# Nanobody designs against a bacterial N-formylglutamate amidohydrolase

Target, bacterial N-formylglutamate amidohydrolase: MTTFLFSCEHATCAVPEAHRELFRGAEDEVASTAGWEPGSLNLAQAFSMKFRTPLVHGDVTRLLIDLEQDGDARWSRFSLKLPEATRAKLIERHERPFRTQLAQRIGGDLQRHAAVLHVMIHTSAEIDGRVLLETPPQAPLAESIAAAWRGLLHSAEVDVLHVRGVEPAAAPAHLVREFPAAQYAQLRLTAAQSFFLEGRPWRWETLKKVLLDSLARAVAETDALSAPESPSTAPG

Starting nanobody, numbered sequentially along its chain: QLQLVESGGGLVQAGGSMRLSCAASGSISGYYMGWHRQAPGKQRELVAAIYRKSTRYDDSVKGRFTISRDNTKNTVYLQMNSLKVEDTAVYYCARSEEFDEEPDYWGQGTQVTVSS

Here is the predicted structure of the unmutated complex.
């Protein structure tokens, strides 16, 4: 039986009070898609509520610290200017809790479940009217779930692509390496922001409902394929 | 119908550098973009691929070649440094839905010739 875990790395464009001066004159950039992924937290919360599972999400703009990255890639042209000691505090306050919470949840879930599906929730302005499902290389459980999900989404007339063999970003790559691929399925969902930016909010609410219902079915179908085959009663 | 047009090829001395460009007639977001090459008498081989910020390289070019993209121009680049005679080939830009799958669109190619 596969359980769910949801994360939303770029959930907000919030700037902590202590760092407001860092972004003086660039407030529009922080509020833009450079600073976060509008709609992603709303979508991630819908998944967390539907499946009654925890959501782990970012709490500051990625221009302060990018929770998908490691090393110098964590820092934007703004936050790279901060002293090394200040950047170390940002890691301790924002990155370490985010990563620790994910790893601890996965480890705990695997004590009670055969597998964990971790869906990372994103939105993008760079795609239009489309959903992307990205799976890592050499991840057959994730690929099976994503293929089933794509098929159900396609049947519901959602424009969806399943992009296979996507090397994860540095932070999620740690989880892929830490947990066996047969027990930990990682999937990156990206929904186009056009679903809510065109003054038709029913498109976004409809998409959310279809995503939630089809994921539930996709996992149920994939779990059924892994169940031991019942003895046949076919005529001889 | 997506069109891919390569440019930037030509003759270069060994040890030199060259940058190839691939202009796409439509959006490349949501797809792998890649560079392939075909040397005389050889099969076409993947050289580099890019999807969002993720890049992959053939071992023979790691550390020497860099794939990148410019979303505002729908253009993919291949920066080739420390060129060797064995890099001589026709270089093709390609689009695919998966890293290891046959591309669904190909450019017409640009010749790169590395002289000793």
């Amino acid at each position: 039986m596969t359980t769910f875990l949801f994360s939303c790395e770029h959930a907000t464009c919030a700037v902590p009070e202590a760092h407001r001066e860092l972004f003086r004159g660039a407030e529009d950039e922080v509020a833009s898609t450079a600073g976060w992924e509008p709609g992603s937290l709303n979508l991630a919360q819908a998944f967390s509520m539907k499946f009654r599972t925890p959501l782990v999400h970012g709490d500051v703009t990625r221009l302060l610290i990018d929770l998908e990255q490691d090393g110098d890639a964590r820092w934007s042209r703004f936050s790279l200017k901060l002293p090394e000691a200040t950047r170390a505090k940002l890691i301790e306050r924002h990155e370490r809790p985010f990563r620790t919470q994910l790893a601890q949840r996965i480890g705990g879930d695997l004590q009670r479940h055969a597998a964990v599906l971790h869906v990372m929730i994103h939105t993008s302005a760079e795609i239009d009217g489309r959903v992307l499902l990205e799976t890592p290389p050499q991840a057959p459980l994730a690929e099976s779930i994503a293929a089933a999900w794509r098929g159900l989404l396609h049947s519901a007339e959602v424009d969806v692509l399943h992009v296979r063999g996507v090397e994860p970003a540095a932070a999620p790559a740690h989880l892929v390496r830490e947990f066996p691929a047969a027990q930990y399925a990682q999937l990156r969902l990206t929904a186009a922001q056009s679903f809510f930016l065109e003054g038709r909010p029913w498109r976004w609410e409809t998409l959310k409902k279809v995503l939630l219902d089809s994921l539930a079915r996709a996992v149920a179908e994939t779990d059924a394929l892994s169940a031991p085959e019942s003895p046949s009663t076919a005529p001889g | 119908q997506l069109q891919l047009v390569e440019s930037g090829g030509g003759l270069v001395q060994a040890g030199g550098s060259m940058r190839l460009s691939c202009a796409a007639s439509g959006s490349i977001s949501g797809y792998y973009m890649g560079w392939h090459r075909q040397a005389p008498g050889k099969q076409r081989e993947l050289v580099a691929a890019i999807y969002r910020k993720s890049t992959r390289y053939d071992d023979s070019v790691k550390g020497r070649f860099t794939i990148s993209r410019d979303n505002t121009k729908n253009t993919v680049y291949l920066q080739m440094n420390s060129l060797k005679v064995e890099d001589t080939a026709v270089y093709y830009c390609a689009r695919s839905e998966e890293f290891d799958e046959e591309p669904d669109y190909w450019g017409q190619g640009t010749q790169v010739t590395v002289s000793s």

However plausible, the structures and binding effects described here were computed, not measured.

## The three CDR loops

The first design made the swaps S29H/R52Y/S54H/F99N across all three binder loops. The starting nanobody had no reliable placement on the target, so the old residues had no assignable partners. As a result of these swaps, predicted affinity decreased. The variant could not be placed reliably either, leaving the loss unexplained, and the starting sequence remained the parent.

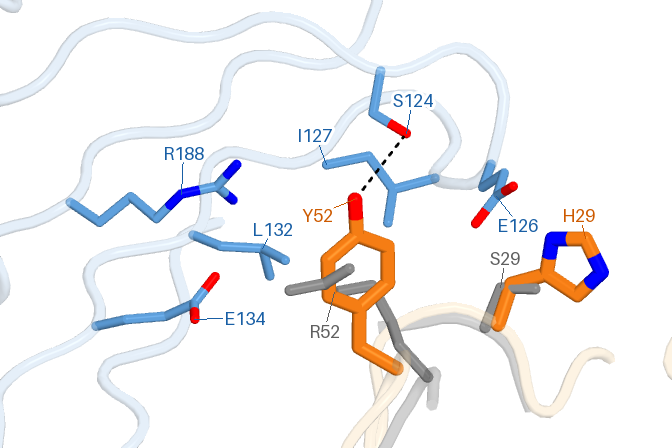
R52Y and S29H near target E126, I127, L132 and E134, with the parent laid onto the variant's pose, old side chains in gray, new ones in orange and target residues in blue. The close-ups each come from a single predicted structure, whose polar contacts are dashed; the discussion ignores those that don't recur across predictions.

Y32F/Y51L/R56L/E101M replaced two tyrosines and two charged residues, all with unknown contacts, with more hydrophobic side chains. Applied to the parent, it yielded a looser predicted binder. No dependable binding mode emerged to show why.

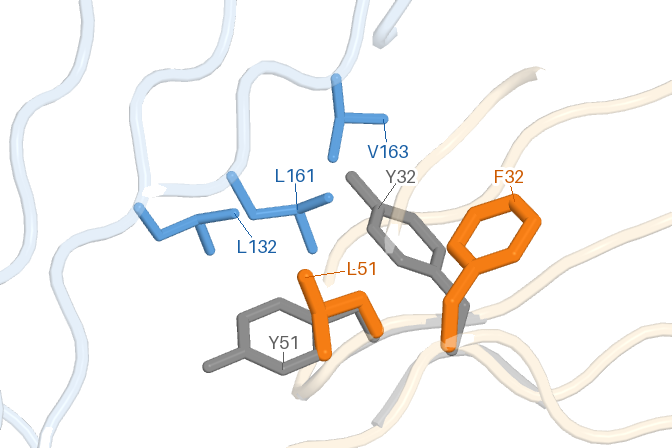
Y51L and Y32F near target L132, L161 and V163, with the parent laid onto the variant's pose.

E97D shortened an acidic CDR3 side chain, again without known partners, by one methylene. In terms of modelled binding, the swap made the nanobody inferior to the parent. The charge was unchanged, and the placement was too uncertain to suggest a cause.

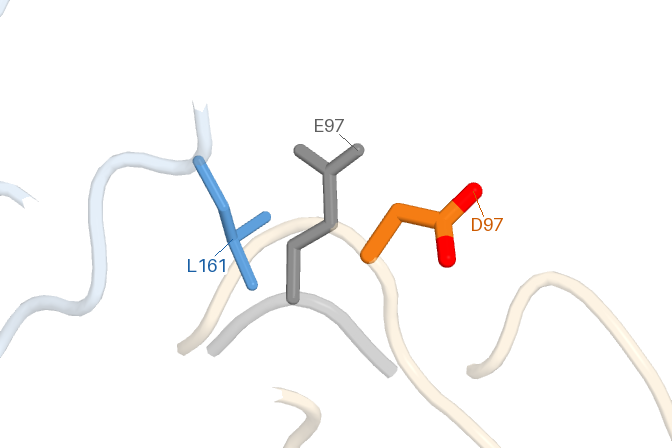
E97D near target L161, with the parent superimposed on the variant.

Y32N/S54H/E97I changed one residue in each loop, none with established contacts. The prediction was that it weakened binding. Isoleucine at binder position 97, in this company, did no more than aspartate to settle the nanobody on the target.

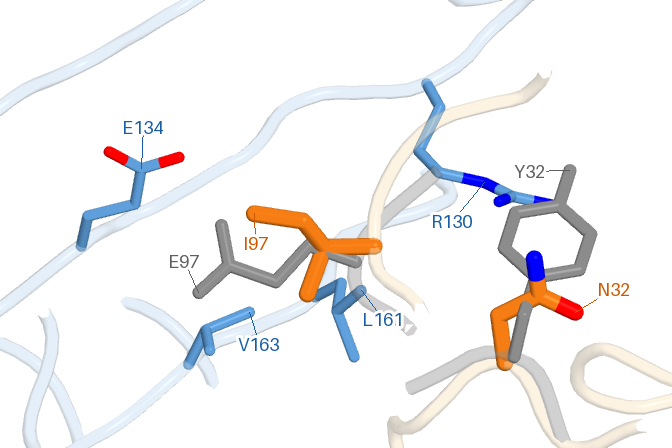
Y32N and E97I near target R130, E134, L161 and V163, with the parent superimposed on the variant.

Y31F/Y32D/R52K removed a hydroxyl and added an acid in CDR1, and exchanged one base for another in CDR2. The old contacts were likewise unknown. Relative to the parent, the swaps weakened the computed association, with no trustworthy structure to account for it.

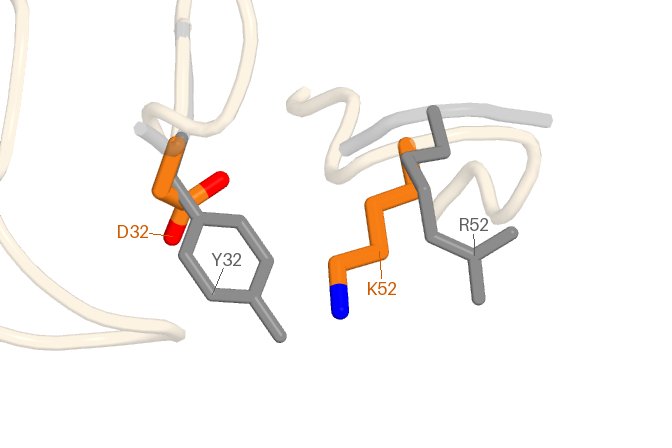
Y32D and R52K, with the parent laid onto the variant's pose and no target residue near enough to draw.

Another change was made to the unplaced starting binder: Y31L/K53R/E97D. The predicted outcome was a large improvement, and this design became the parent. It had a well-defined pose, in which binder L31 packed against target L161, and binder R53 lay against target E126 and formed a salt bridge with it. Binder D97 only grazed the target strand at H162, V163 and R164.

Leucine may have fitted against the hydrophobic L161 better than the bulkier tyrosine, but the swaps came together and none could take sole credit. E97D had been unfavorable alone, so it was either outweighed here or behaved differently alongside the other two.

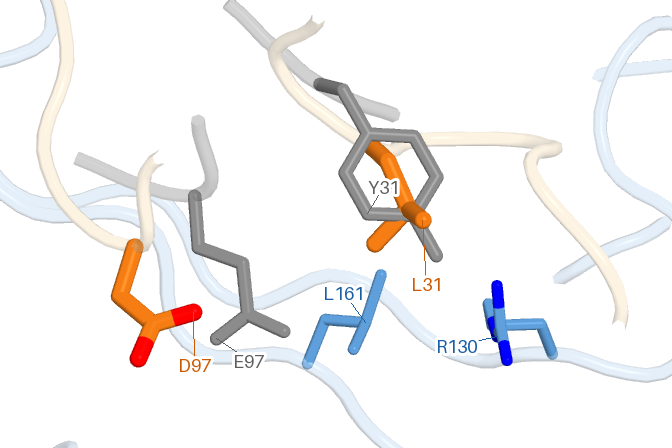
Y31L and E97D with target R130 and L161.

## The loops facing target R130 and R164

I28D put a negative charge in CDR1, where the isoleucine had only brushed target R130. As a result, predicted affinity fell sharply and the pose became uncertain. An acid beside an arginine might have looked attractive, but the isoleucine may have been supporting the shape of its own loop. Its faint target contact did not explain so large a loss.

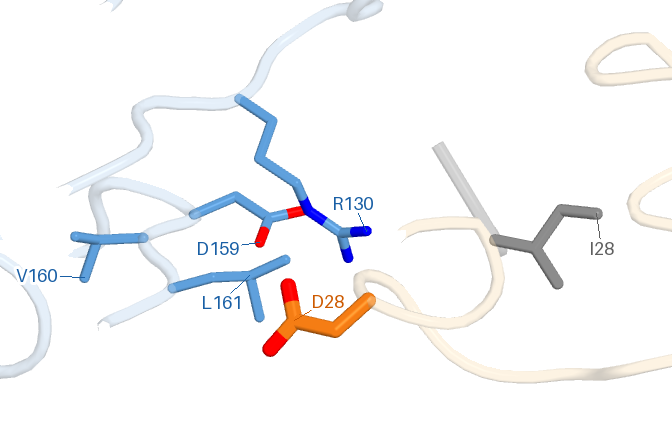
I28D near target R130, D159 and L161, with the variant laid onto the parent's pose.

R52K/D97L/E98I/F99K altered CDR2 and CDR3 together. Binder R52 had rested on target L132 and paired with E134, despite the nearby positive charge of target R188. In CDR3, D97 had made only light contact, E98 had formed a salt bridge with target R164, and F99 had bonded backbone to backbone with R164 while covering target G165 and V166.

These swaps yielded a far looser binder in the prediction, with no reliable pose. Removing an aromatic ring and disturbing the charge pairs were both plausible causes, and they could not be separated.

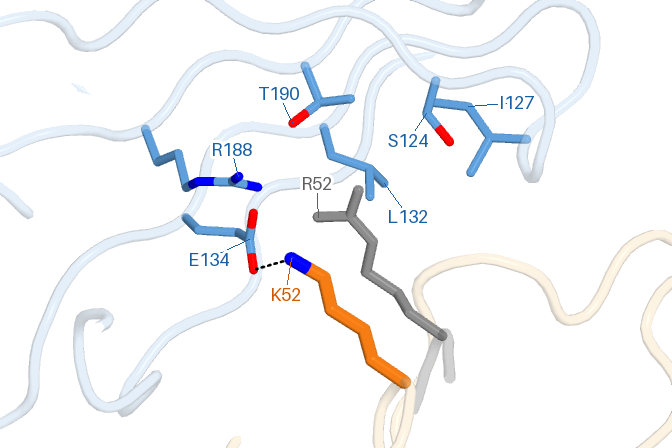
R52K with target L132, E134, R188 and T190.

E98G alone removed the binder side chain that had packed against target R164 and paired with its charge. For predicted binding, this made the design superior to the parent, and it was carried forward. G98 only skimmed target V163 and R164, but binder E101 took over both the packing and the salt bridge with R164. Binder R53 lost its packing against target E126 while keeping the salt bridge. Glycine's backbone freedom probably let CDR3 settle so that a different acid could reach the same arginine.

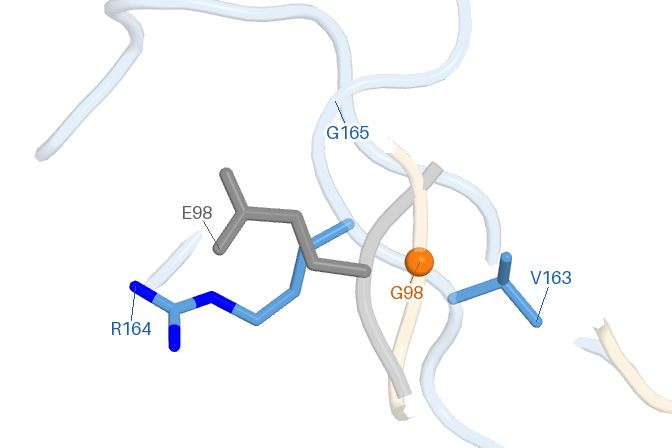
E98G with target V163, R164 and G165.

S29T/D97S/G98R changed residues that worked largely through main-chain contacts. Binder S29 had hydrogen-bonded to the backbone of target D128 and, through its own backbone, to target R130. Binder D97 now shared a backbone hydrogen bond with target R164, which G98 touched lightly.

The swaps were expected to weaken binding greatly, and the variant had no clear placement. Arginine at position 98 may have restricted the loop and repelled target R164, or threonine's extra methyl may have crowded the fit near target D128.

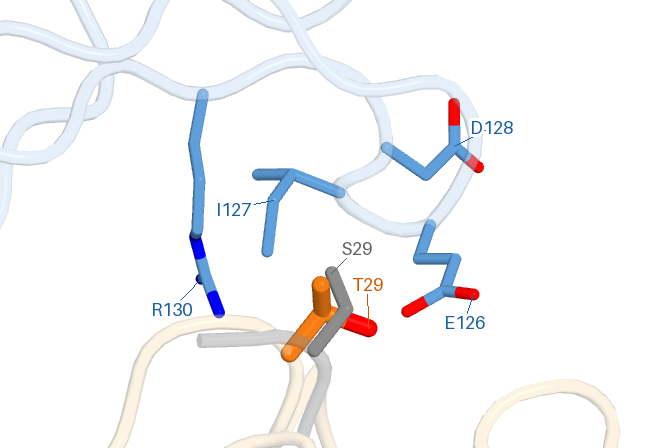
S29T near target I127, D128 and R130, with the variant laid onto the parent's pose.

S27N/R53L/R95Q/E101M removed three charges from the binder. R53 and E101 had formed salt bridges with target E126 and R164, respectively. Binder R95 had scarcely reached target L161, and the backbone of binder S27 had bonded to target R130. Relative to the parent, the swaps strengthened the modelled association, and all four were kept.

Binder N27 retained the backbone bond, packed against target R130 and added a hydrogen bond to the backbone of target D128. Binder M101 still lay against target R164, while L53 and Q95 made no consistent contact. Elsewhere, binder R52 gained a hydrogen bond to target T190. Asparagine's longer polar side chain was a plausible contributor, though it was not isolated. The lost salt bridges appeared dispensable in this combination, as solvent-exposed ones often are.

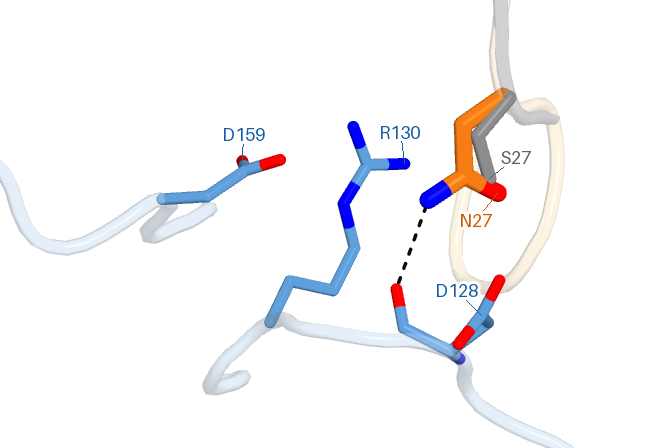
S27N with target D128, R130 and D159.

## The target strands around E134 and L161

The parent next received N27S/L31Y/Y51F/R52L. Binder N27 had engaged target D128 and R130, and L31 had sat on target L161. Binder Y51 had hydrogen-bonded to target E134 while packing against E134, V163 and V166, and R52 had contacted target L132, E134 and T190.

The computed outcome was a steep decline, without a dependable pose. Phenylalanine and leucine side chains cannot hydrogen-bond to a carboxylate, so target E134 probably lost its polar partners. The two CDR1 swaps may also have contributed.

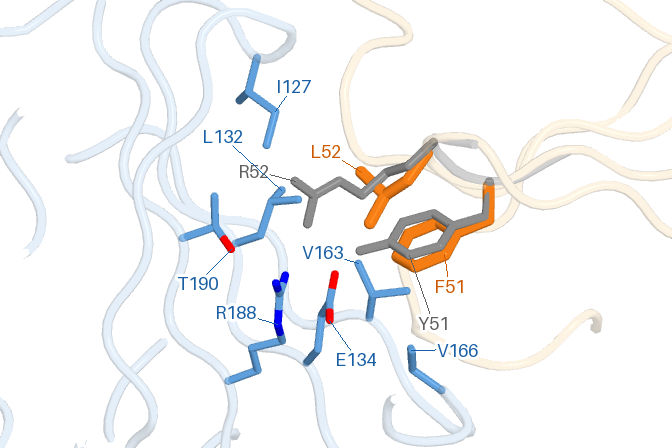
R52L and Y51F near target L132, E134, V163 and T190, with the variant laid onto the parent's pose.

S29F/R52Y/F99W placed a large aromatic residue in each loop. Binder S29 had nestled against target I127 and bonded to D128 and R130, R52 had paired with target E134, and F99 had covered target G165 and V166. With these swaps, predicted affinity dropped heavily.

The nanobody adopted a different pose. Its F29 only grazed target E126 and R130, Y52 lay on target L161, and W99 packed against target V163 and hydrogen-bonded to the backbone of R164. The new ring contacts apparently did not make up for the polar ones lost at positions 29 and 52.

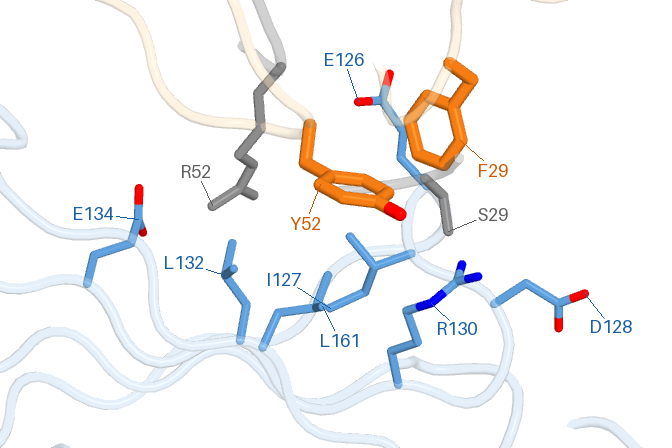
R52Y and S29F with target E126, R130, E134 and L161.

N27D/L31F/D97L/G98Y altered the CDR1 residues touching target D128, R130 and L161, and two CDR3 residues running beside target R164. Applied to the parent, it yielded a much looser predicted binder that could not be placed with confidence. Bulk at position 98 may have disrupted the backbone pairing with R164. An aspartate side chain at position 27 would also have lacked asparagine's hydrogen-bond donor and put a negative charge near target D128.

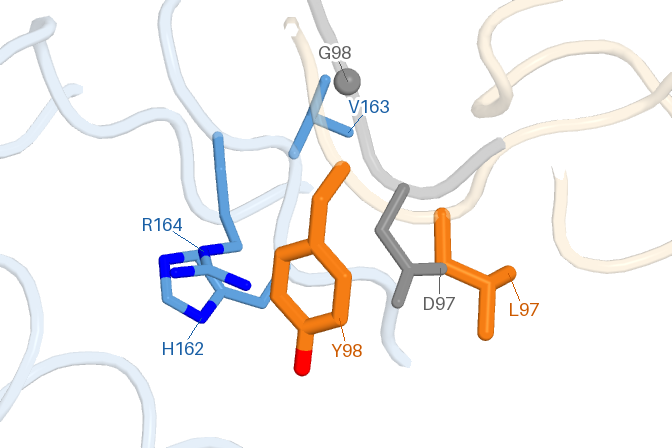
G98Y and D97L near target H162, V163 and R164, with the variant superimposed on the parent.

N27S/L31Y/Y51L changed the binder's contacts with target D128 and R130, with L161, and with E134, V163 and V166, while leaving binder R52 in place. In terms of expected binding, it made the design far inferior to the parent, and no clear pose remained. Keeping R52 was therefore not enough. Leucine lacked both the ring and the hydroxyl of Y51, but N27S/L31Y was shared with an earlier losing design and could equally have been responsible.

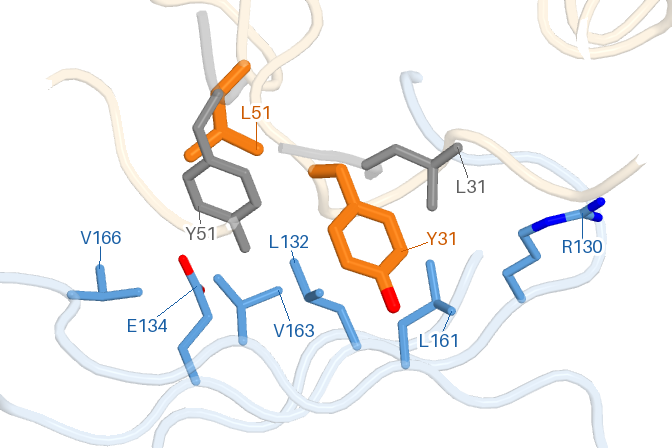
Y51L and L31Y with target E134, L161, V163 and V166.

S29R/G30I/Y51F/R52Y enlarged two small CDR1 residues and replaced both CDR2 partners of target E134. Binder S29 had fitted against target I127, D128 and R130, and G30 had lightly touched target L132, L161 and V163. The prediction was that the swaps greatly weakened binding, and the placement was again unreliable. Crowding in CDR1 and loss of the bonds to E134 were both reasonable explanations.

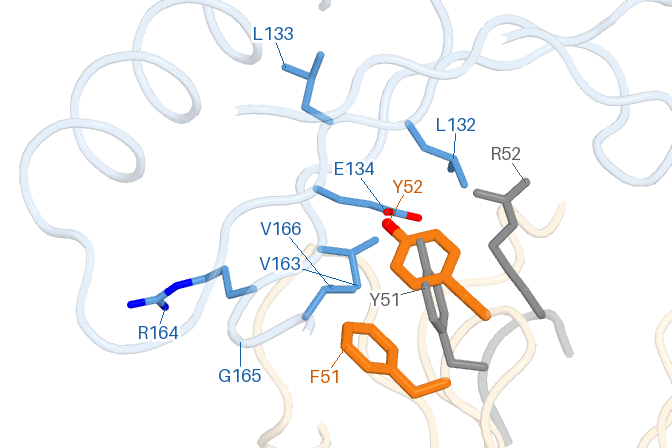
R52Y and Y51F near target L132, E134, V163 and V166, with the variant superimposed on the parent.

## The whole interface

The best design carried S27N/Y31L/K53L/R95Q/E97D/E98G/E101M. It had a confidently modelled interface and was predicted to bind far better than the starting nanobody.

Its sequence: QLQLVESGGGLVQAGGSMRLSCAASGNISGLYMGWHRQAPGKQRELVAAIYRLSTRYDDSVKGRFTISRDNTKNTVYLQMNSLKVEDTAVYYCAQSDGFDMEPDYWGQGTQVTVSS

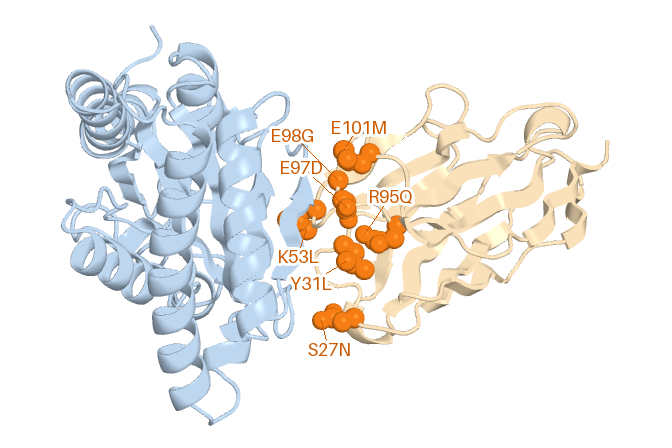
The whole final complex, with the target in pale blue, the binder in pale orange and side chains that differ from the start as orange spheres.

In CDR1, the predictions favored compact polar residues, N27 and S29, against the target loop from I127 to R130, and an aliphatic L31 on target L161. In CDR2, they favored Y51 and R52, which offered target E134 a hydroxyl and a positive charge while packing against the neighboring L132, V163 and V166. Binder framework residue N71 added a hydrogen bond to the backbone of target E126.

In CDR3, they favored backbone pairing of D97 and F99 with target R164, a glycine between them, and phenylalanine over target G165 and V166. Position 101 suited a long side chain lying against R164, and it did not need a charge.

The predictions argued against aspartate at binder position 28. They also disfavored larger residues at 29, 30 and 98, aromatics at 31, and replacement of Y51, R52 or F99, although those cautions rested mostly on designs with several swaps at once.